# Reading a minibinder interface on a DUF2019 protein

A tryptophan sits on one helix of this target, a DUF2019 domain-containing protein from Prevotellaceae, near both charged and oily side chains. The starting design is a 63-residue minibinder with two helices and an acidic tail.

Target sequence: MRNIRTIEGALNLFEKNAIIQGEAIISGNYKICNKTHDIITKCINFLKKKNKMDLLLPYLEHKNVSVRYIAASALLPLYTKESKKTLKWIRKKDKSIIGLNAEITLDEWRKEKWMKIIKKLWPKPCVL

Starting binder: SEEEREQLIYAAVQNALFTLQRWSNSLSPEEAAALREELMPKLERLMERRERGDDDDDDDDDD

Predicted starting complex, target first:
């Protein structure tokens, strides 16, 4: 069991698993994608609780495109301009599946909020 | 092949769902399955566009 106890540990696990997830996406290995997602989520939640999400900002320029994408997607609600800039770069430069993910992420963000998709899944109030 | 293409699309949909989950802080398995079905055809079309080698300067004039 991986135990996240330090900020540095969370950052290292985030980076390692983001790289693995990018390889899994490109190869279509969704089982590894799911495993790395769980670990990445724990790292992000740890950083949120410590109020240290800003430490992901350098990863927006990481050499690995998957690290860039995952950092941008996590930072988008907090560092919107910087994250959008990275996502637009990935969409334009990366010809793999990760570029498609950047395109969809920008589309969903632009369409008013990712929460709109989630609201379709819940019992509706009369306003929706 | 079709199987490899389907696995790539499925993995890309999963990654997009992971992004939405990060924004919402939670997403039930039922919600994730419904979103997957909504995103699959969109990703299929985008992937087909890229495989055909369409030029990148599709314009997207937001802000």
């Amino acid at each position: 069991m991986r135990n996240i106890r330090t900020i540095e540990g969370a950052l290292n696990l985030f980076e390692k698993n983001a790289i693995i997830q990018g390889e899994a996406i490109i190869s279509g290995n969704y089982k590894i994608c799911n495993k790395t997602h769980d670990i990445i989520t724990k790292c992000i939640n740890f950083l949120k609780k410590k109020n240290k999400m800003d430490l992901l900002l350098p990863y927006l320029e990481h050499k690995n495109v998957s690290v860039r994408y995952i950092a941008a997607s996590a930072l988008l609600p907090l560092y919107t301009k910087e994250s959008k800039k990275t996502l637009k770069w990935i969409r334009k430069k990366d010809k793999s599946i990760i570029g498609l993910n950047a395109e969809i992420t920008l589309d969903e963000w632009r369409k008013e909020k990712w929460m709109k998709i989630i609201k379709k899944l819940w019992p509706k109030p009369c306003v929706l | 092949s079709e199987e490899e293409r389907e696995q790539l699309i499925y993995a890309a949909v999963q990654n997009a769902l992971f992004t939405l989950q990060r924004w919402s802080n939670s997403l039930s398995p039922e919600e994730a399955a419904a979103l997957r079905e909504e995103l699959m055809p969109k990703l299929e079309r985008l992937m087909e566009r890229r495989e055909r080698g369409d030029d990148d300067d599709d314009d997207d004039d937001d802000d």

Every structure and binding effect here is computed, not measured. Each variant is compared with the parent, the best design so far. Substitutions are always in the binder.

## Phe18→Gly/Leu27→Met

Q: What is the verdict on Phe18→Gly/Leu27→Met?

A: Beneficial, by prediction, and this variant becomes the parent. In helix 1, Phe18 lies against target Cys33, Asn34 and His37, whereas glycine only grazes His37, which binder Arg22 now engages. In the loop, Met27 reaches target Trp114, where leucine has no lasting partner. Either substitution could be responsible.

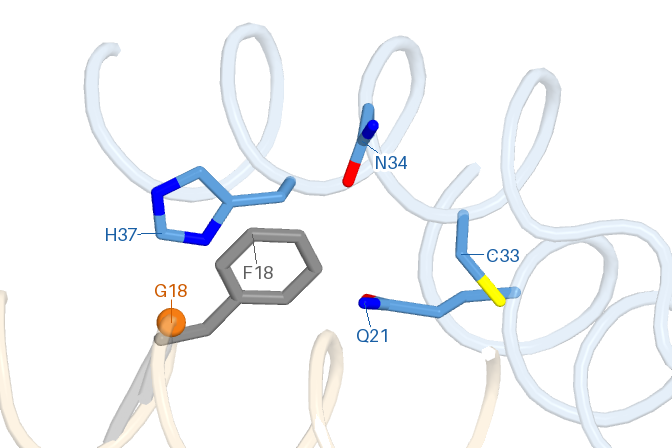
Phe18→Gly beside target Gln21, Cys33, Asn34 and His37, with the old side chain gray, the new one orange and target residues blue. Throughout, dashed lines are the polar contacts of just the one model drawn; the text counts only contacts that most of the models share.

## Gln14→Met

Q: Should I prioritize Gln14→Met when choosing binders to make?

A: There is no particular reason to; predicted binding is about unchanged, and the parent stays. Methionine gives up this helix 1 position's hydrogen bond to target Asn34, so that bond seems to contribute little.

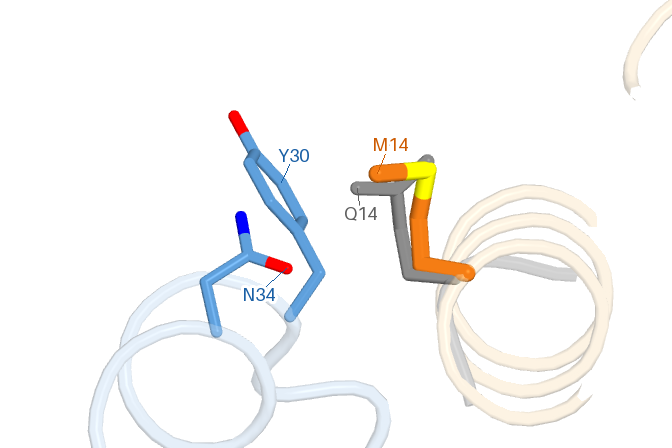
Gln14→Met near target Tyr30 and Asn34.

## Leu8→Tyr

Q: What is Leu8→Tyr likely to do to binding?

A: The prediction is that it greatly diminishes it. The parent's Leu8, early in helix 1, rests on target Ile26. With tyrosine, no reliable complex emerges; perhaps the spot cannot accommodate a large ring with a polar tip.

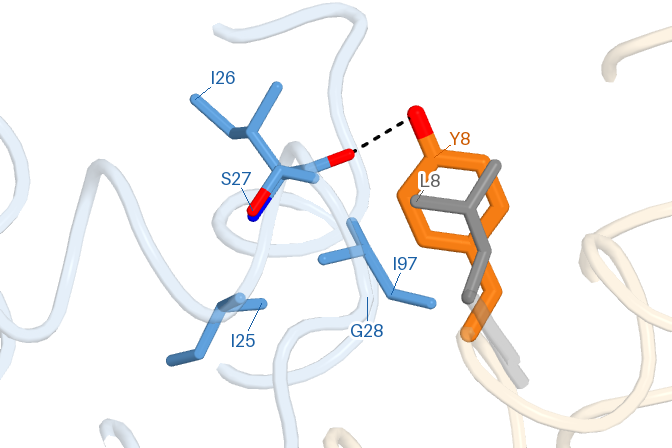
Leu8→Tyr near target Ile25, Ile26, Gly28 and Ile97.

## Met27→Trp

Q: Could you tell me whether Met27→Trp tends to improve or spoil binding?

A: It tends to spoil predicted binding. Met27 leans on target Trp114, but tryptophan finds no stable partner, and binder Leu20 also leaves Trp114. A flexible chain may fit this corner better than a rigid ring.

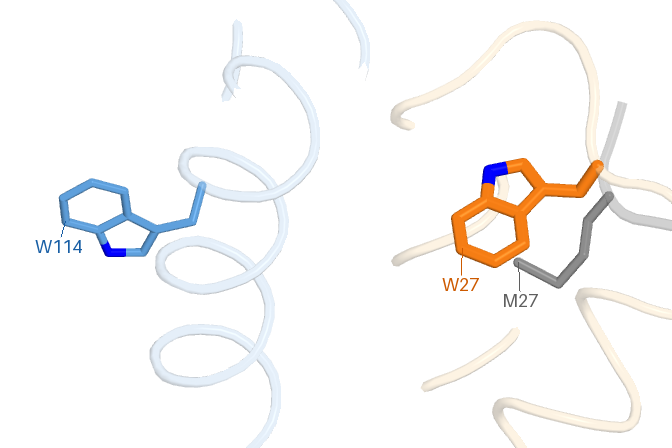
Met27→Trp with target Trp114.

## Arg22→Ser/Arg50→His

Q: How does Arg22→Ser/Arg50→His look for binding?

A: Very poor: predicted binding deteriorates sharply, leaving no trustworthy pose. Arg22 in helix 1 hydrogen-bonds to target His37 and Thr41, while Arg50 in helix 2 bonds to the target backbone at Arg91 and Asp94 through Ser96. Both replacements are shorter, and their effects cannot be separated.

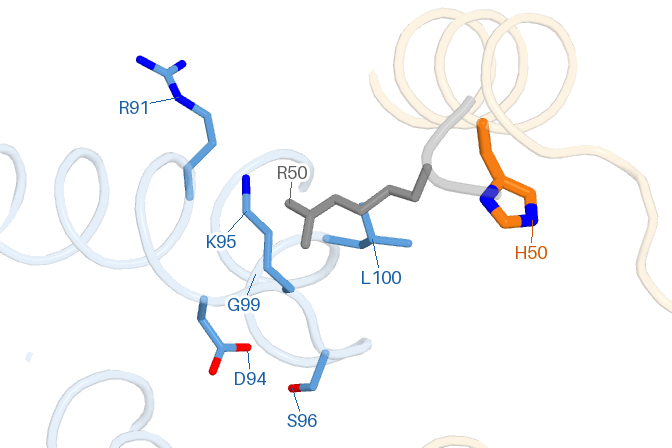
Arg50→His, laid onto the parent's pose, near target Arg91, Asp94, Lys95, Ser96 and Leu100.

## Leu8→Ile

Q: What is the verdict on Leu8→Ile?

A: Beneficial in the model, so Ile8 is carried forward. The contact moves from target Ile26 to Ile97. Taken with the tyrosine result, this suggests a spot suited to a compact hydrophobic side chain and sensitive to its shape.

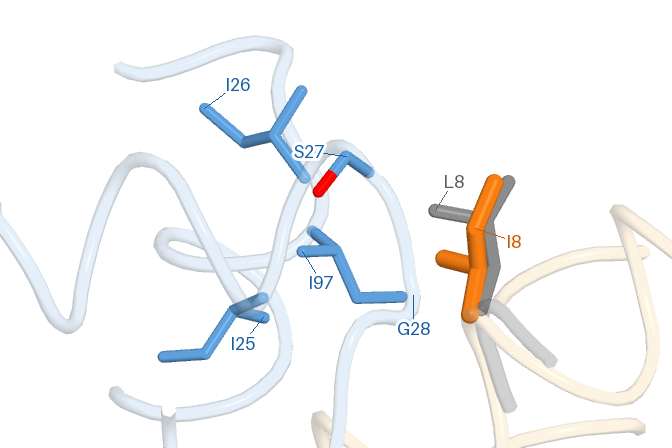
Leu8→Ile near target Ile25, Ile26 and Ile97.

## Gln14→Glu/Arg22→Leu

Q: Does Gln14→Glu/Arg22→Leu deserve priority?

A: Not especially; computed binding holds about level, and the parent is kept. Glu14 loses the hydrogen bond to target Asn34. Leu22 loses those to target His37 and Thr41, but still covers Thr41 and Ile44 and adds Ala74. Nonpolar packing may compensate for the missing bonds.

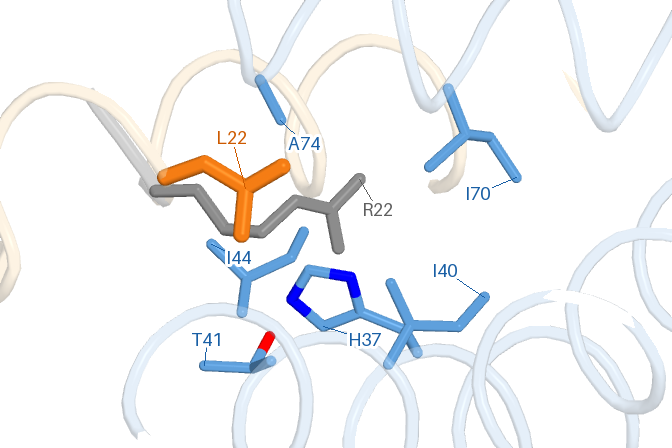
Arg22→Leu among target His37, Thr41, Ile44 and Ala74.

## Ala12→Gly

Q: What effect is Ala12→Gly likely to have?

A: It is predicted to enhance binding, giving a new parent. This helix 1 position stops touching target Ile97 but keeps its backbone hydrogen bond to Asn101. Binder Thr19 gains packing on target Tyr69, and binder Leu39 on Ile104, while binder Asn15 loses its hydrogen bonds. Glycine usually destabilizes helices, but removing the methyl may let this one seat better.

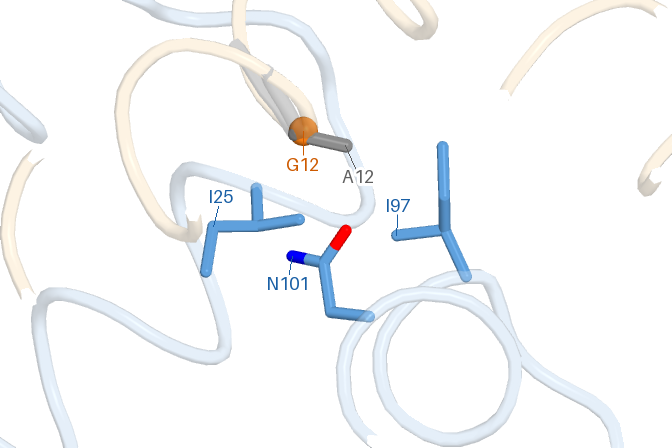
Ala12→Gly beside target Ile25, Ile97 and Asn101.

## Asn15→Ser

Q: Does Asn15→Ser tend to help or harm binding?

A: It seems to do neither in the prediction, so Asn15 stays. Serine preserves helix 1's contact with target Ile25 and adds a hydrogen bond to Gln21, to no evident benefit.

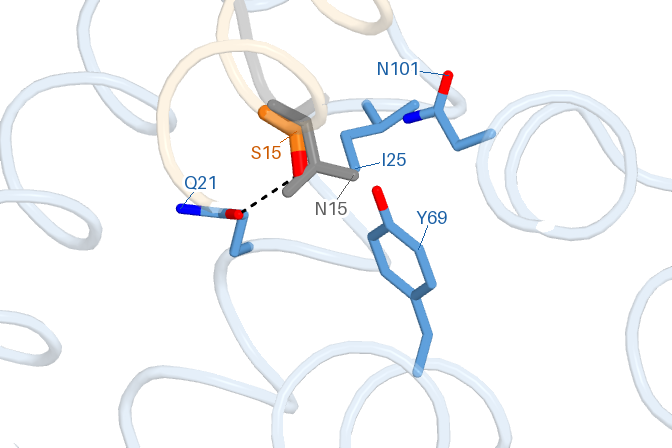
Asn15→Ser near target Gln21, Ile25, Tyr69 and Asn101.

## Arg22→Ile/Lys42→Arg

Q: How does Arg22→Ile/Lys42→Arg look?

A: Poor; modelled binding deteriorates. Ile22 touches target Ile44 and Ala74 and forms a backbone hydrogen bond to Lys48, but abandons His37 and Thr41. In helix 2, Lys42 lies on target Ile104 and forms a salt bridge with Asp107, whereas arginine only brushes them despite its matching charge. Either loss could matter.

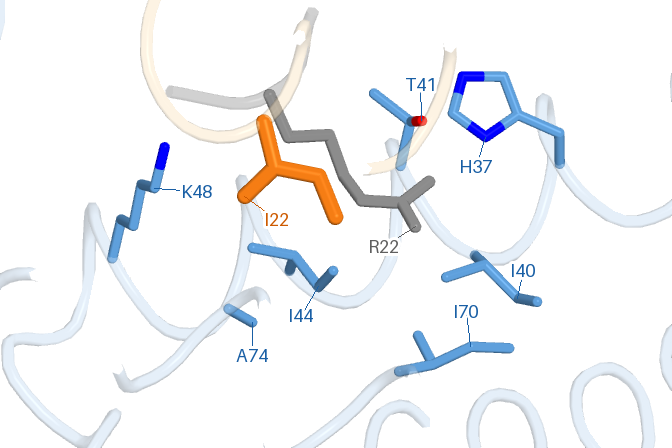
Arg22→Ile among target His37, Thr41, Ile44, Lys48 and Ala74.

## Leu20→Met

Q: What is the verdict on Leu20→Met?

A: Detrimental, as computed. Both side chains reach from helix 1 to target Glu108 and Trp114, so the local contacts do not explain it. Elsewhere, binder Thr19 and Leu39 lose packing, which may outweigh the hydrogen bonds that binder Asn15 regains.

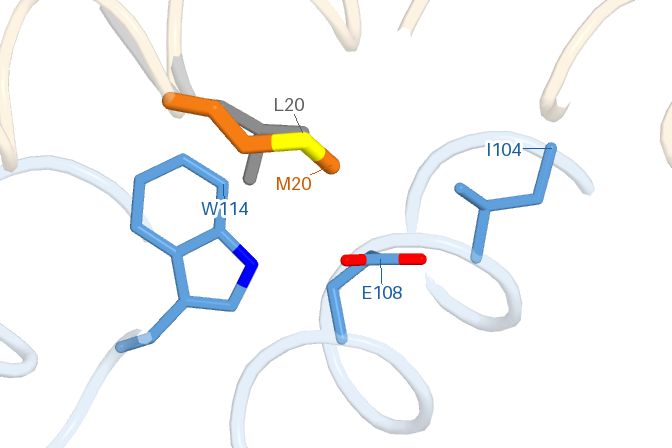
Leu20→Met beside target Ile104, Glu108 and Trp114.

## Leu20→Val/Asp61→Trp

Q: Should Leu20→Val/Asp61→Trp be prioritized?

A: No, deprioritize it; predicted binding falls. The shorter Val20 keeps target Glu108 but misses Trp114, which binder Trp23 and Met27 also release. In the tail, Trp61 loses aspartate's contact with target Lys88. Uncovering Trp114 is a plausible cause, though the tail may contribute.

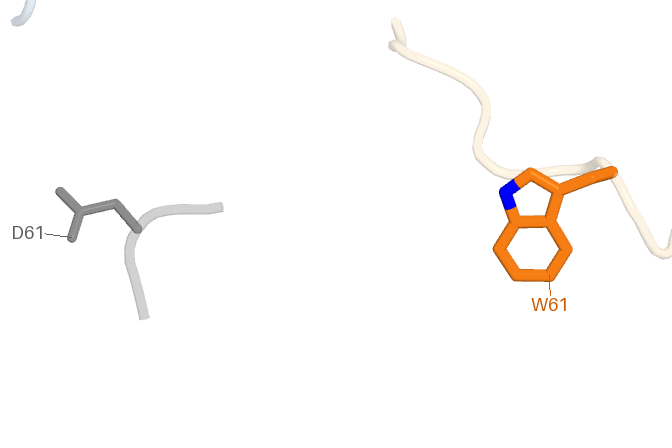
Asp61→Trp, with the old binder laid onto the new pose and no target residue close enough to draw.

## Asn15→Ala

Q: What is Asn15→Ala likely to do?

A: Likely nothing, says the prediction, and the parent stands. Alanine still touches target Ile25. Since serine is also tolerated, this position apparently needs no polar group.

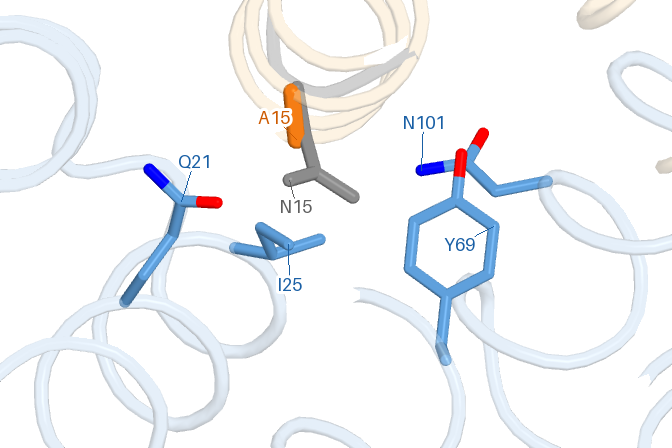
Asn15→Ala near target Gln21, Ile25, Tyr69 and Asn101.

## Arg49→His

Q: Would you expect Arg49→His to improve or spoil binding?

A: It spoils predicted binding badly, and the complex cannot be modelled with confidence. Arg49 in helix 2 forms a salt bridge with target Glu103. Histidine, shorter and mostly uncharged, probably cannot sustain that pairing.

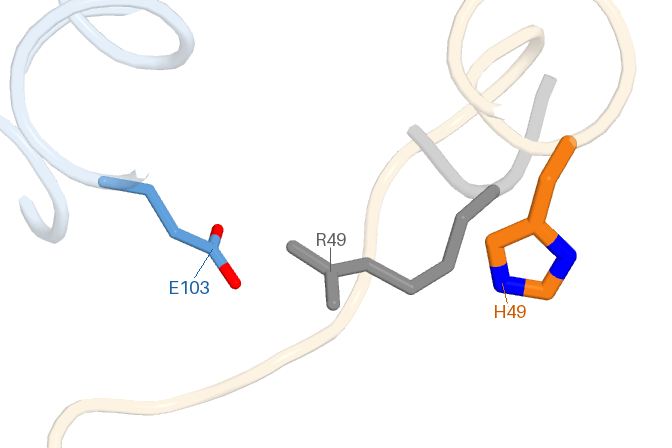
Arg49→His, laid onto the parent's pose, with target Glu103.

## Arg22→Ile/Ser24→Ala

Q: How does Arg22→Ile/Ser24→Ala look for binding?

A: Poor, with weaker binding predicted. Ile22 again trades target His37 and Thr41 for Ala74. Position 24, late in helix 1, only skims target Trp114, Ile117 and Leu121 with either residue. Suspicion falls on isoleucine, which misses the Thr41 contact that leucine keeps, but it is never tested alone.

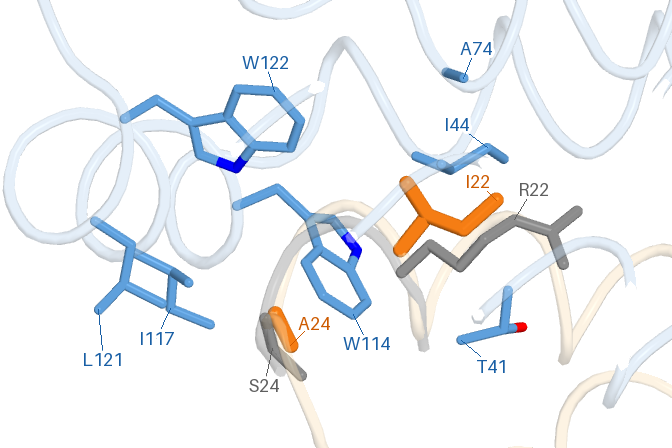
Arg22→Ile/Ser24→Ala with target Thr41, Ile44, Ala74, Trp114, Ile117 and Leu121.

## Glu38→Tyr

Q: What is the verdict on Glu38→Tyr?

A: Detrimental in the prediction. Glu38 in helix 2 pairs with target Lys111 but sits near the like-charged Glu108. Tyrosine hydrogen-bonds to Glu108 and touches target Ile117, yet the salt bridge goes, and binder Leu20 and Trp23 come off Glu108. Relieving the repulsion seems not to repay those losses.

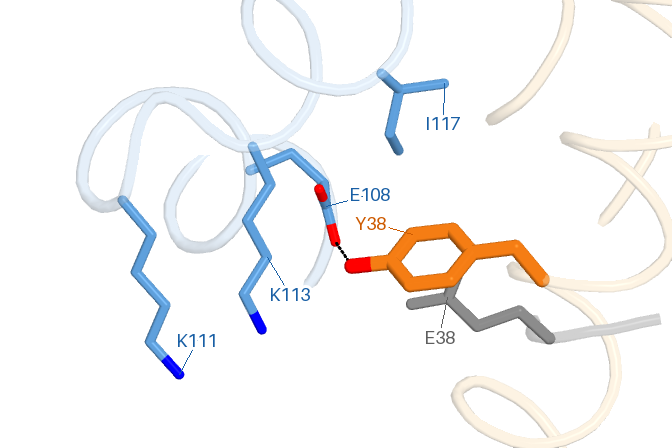
Glu38→Tyr near target Glu108, Lys111, Lys113 and Ile117.

## Thr19→Met

Q: Is Thr19→Met one to prioritize?

A: No; expected binding falls steeply. Thr19 in helix 1 hydrogen-bonds to target Tyr69 and nestles against it and Ser73. Methionine retains only Ser73, and binder Leu20, Trp23 and Met27 all lose target Trp114. The longer side chain, lacking a hydroxyl, may push this end of the helix out of place.

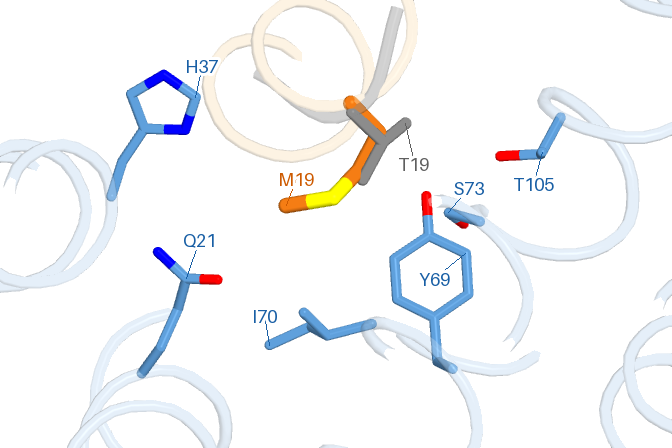
Thr19→Met among target His37, Tyr69, Ser73 and Thr105.

## Leu35→Ala/Arg50→His

Q: What is Leu35→Ala/Arg50→His likely to do to binding?

A: It is predicted to diminish it severely, with no dependable pose. In the parent's helix 2, Leu35 covers target Trp114, and Arg50 bonds to the backbone of target Asp94 and Lys95. Both variants containing His50 fare very badly, which implicates it without isolating it.

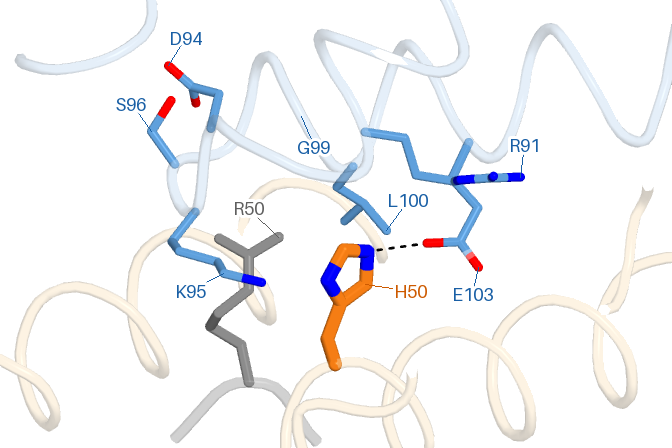
Arg50→His near target Arg91, Asp94, Lys95 and Leu100.

## Gln14→His/Lys42→Tyr

Q: Could you say whether Gln14→His/Lys42→Tyr improves or spoils binding?

A: It greatly spoils modelled binding, and no convincing complex forms. Gln14's bond to target Asn34 appears dispensable in earlier variants, while tyrosine cannot replace Lys42's salt bridge to target Asp107. Position 42 is the likelier cause, although His14 may also fit badly.

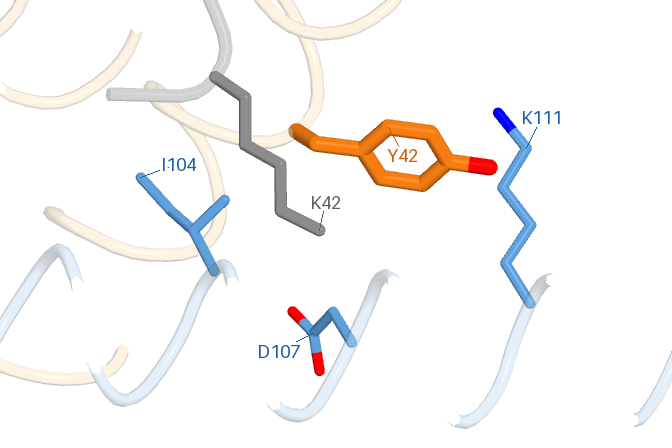
Lys42→Tyr near target Ile104, Asp107 and Lys111.

## The resulting design

The best design carries Leu8→Ile/Ala12→Gly/Phe18→Gly/Leu27→Met. It is predicted to bind far better than the start, with a confidently modelled interface.

Final binder: SEEEREQIIYAGVQNALGTLQRWSNSMSPEEAAALREELMPKLERLMERRERGDDDDDDDDDD

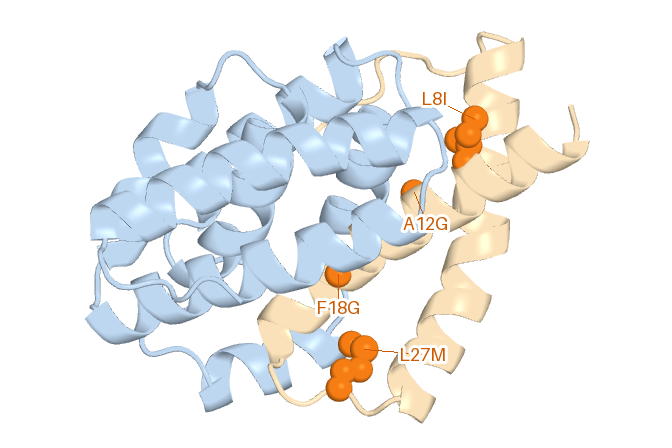
The final complex, with the target pale blue, the binder pale orange and side chains that differ from the start as orange spheres.

## What this target wants

The predictions favor hydrophobic cover for target Trp114, supplied by binder Leu20, Trp23, Met27 and Leu35. Binder Trp23 also spans target Leu76, Pro77 and Trp109, although it is never varied. Beside it, the small, hydroxyl-bearing Thr19 suits target Tyr69.

Along helix 2, binder Leu39, Leu43, Leu46 and Met47 cover the oily strip of target Ile97, Leu100 and Ile104. Charged residues border it: binder Glu38 pairs with target Lys111, Lys42 with Asp107, and Arg49 with Glu103, while binder Arg50 holds the target's loop backbone. The predictions favor keeping all of these, most directly Arg49 and Glu38, which are tested alone.

On helix 1, the predictions favor isoleucine at 8 and glycine at 12, and they favor glycine at 18 together with methionine at 27. Positions 14 and 15 tolerate some variety, and position 22 appears to suit arginine or leucine. Avoid bulky rings at 8, 27 and 38, methionine at 19 or 20, and substitutions that break the salt bridges or uncover target Trp114.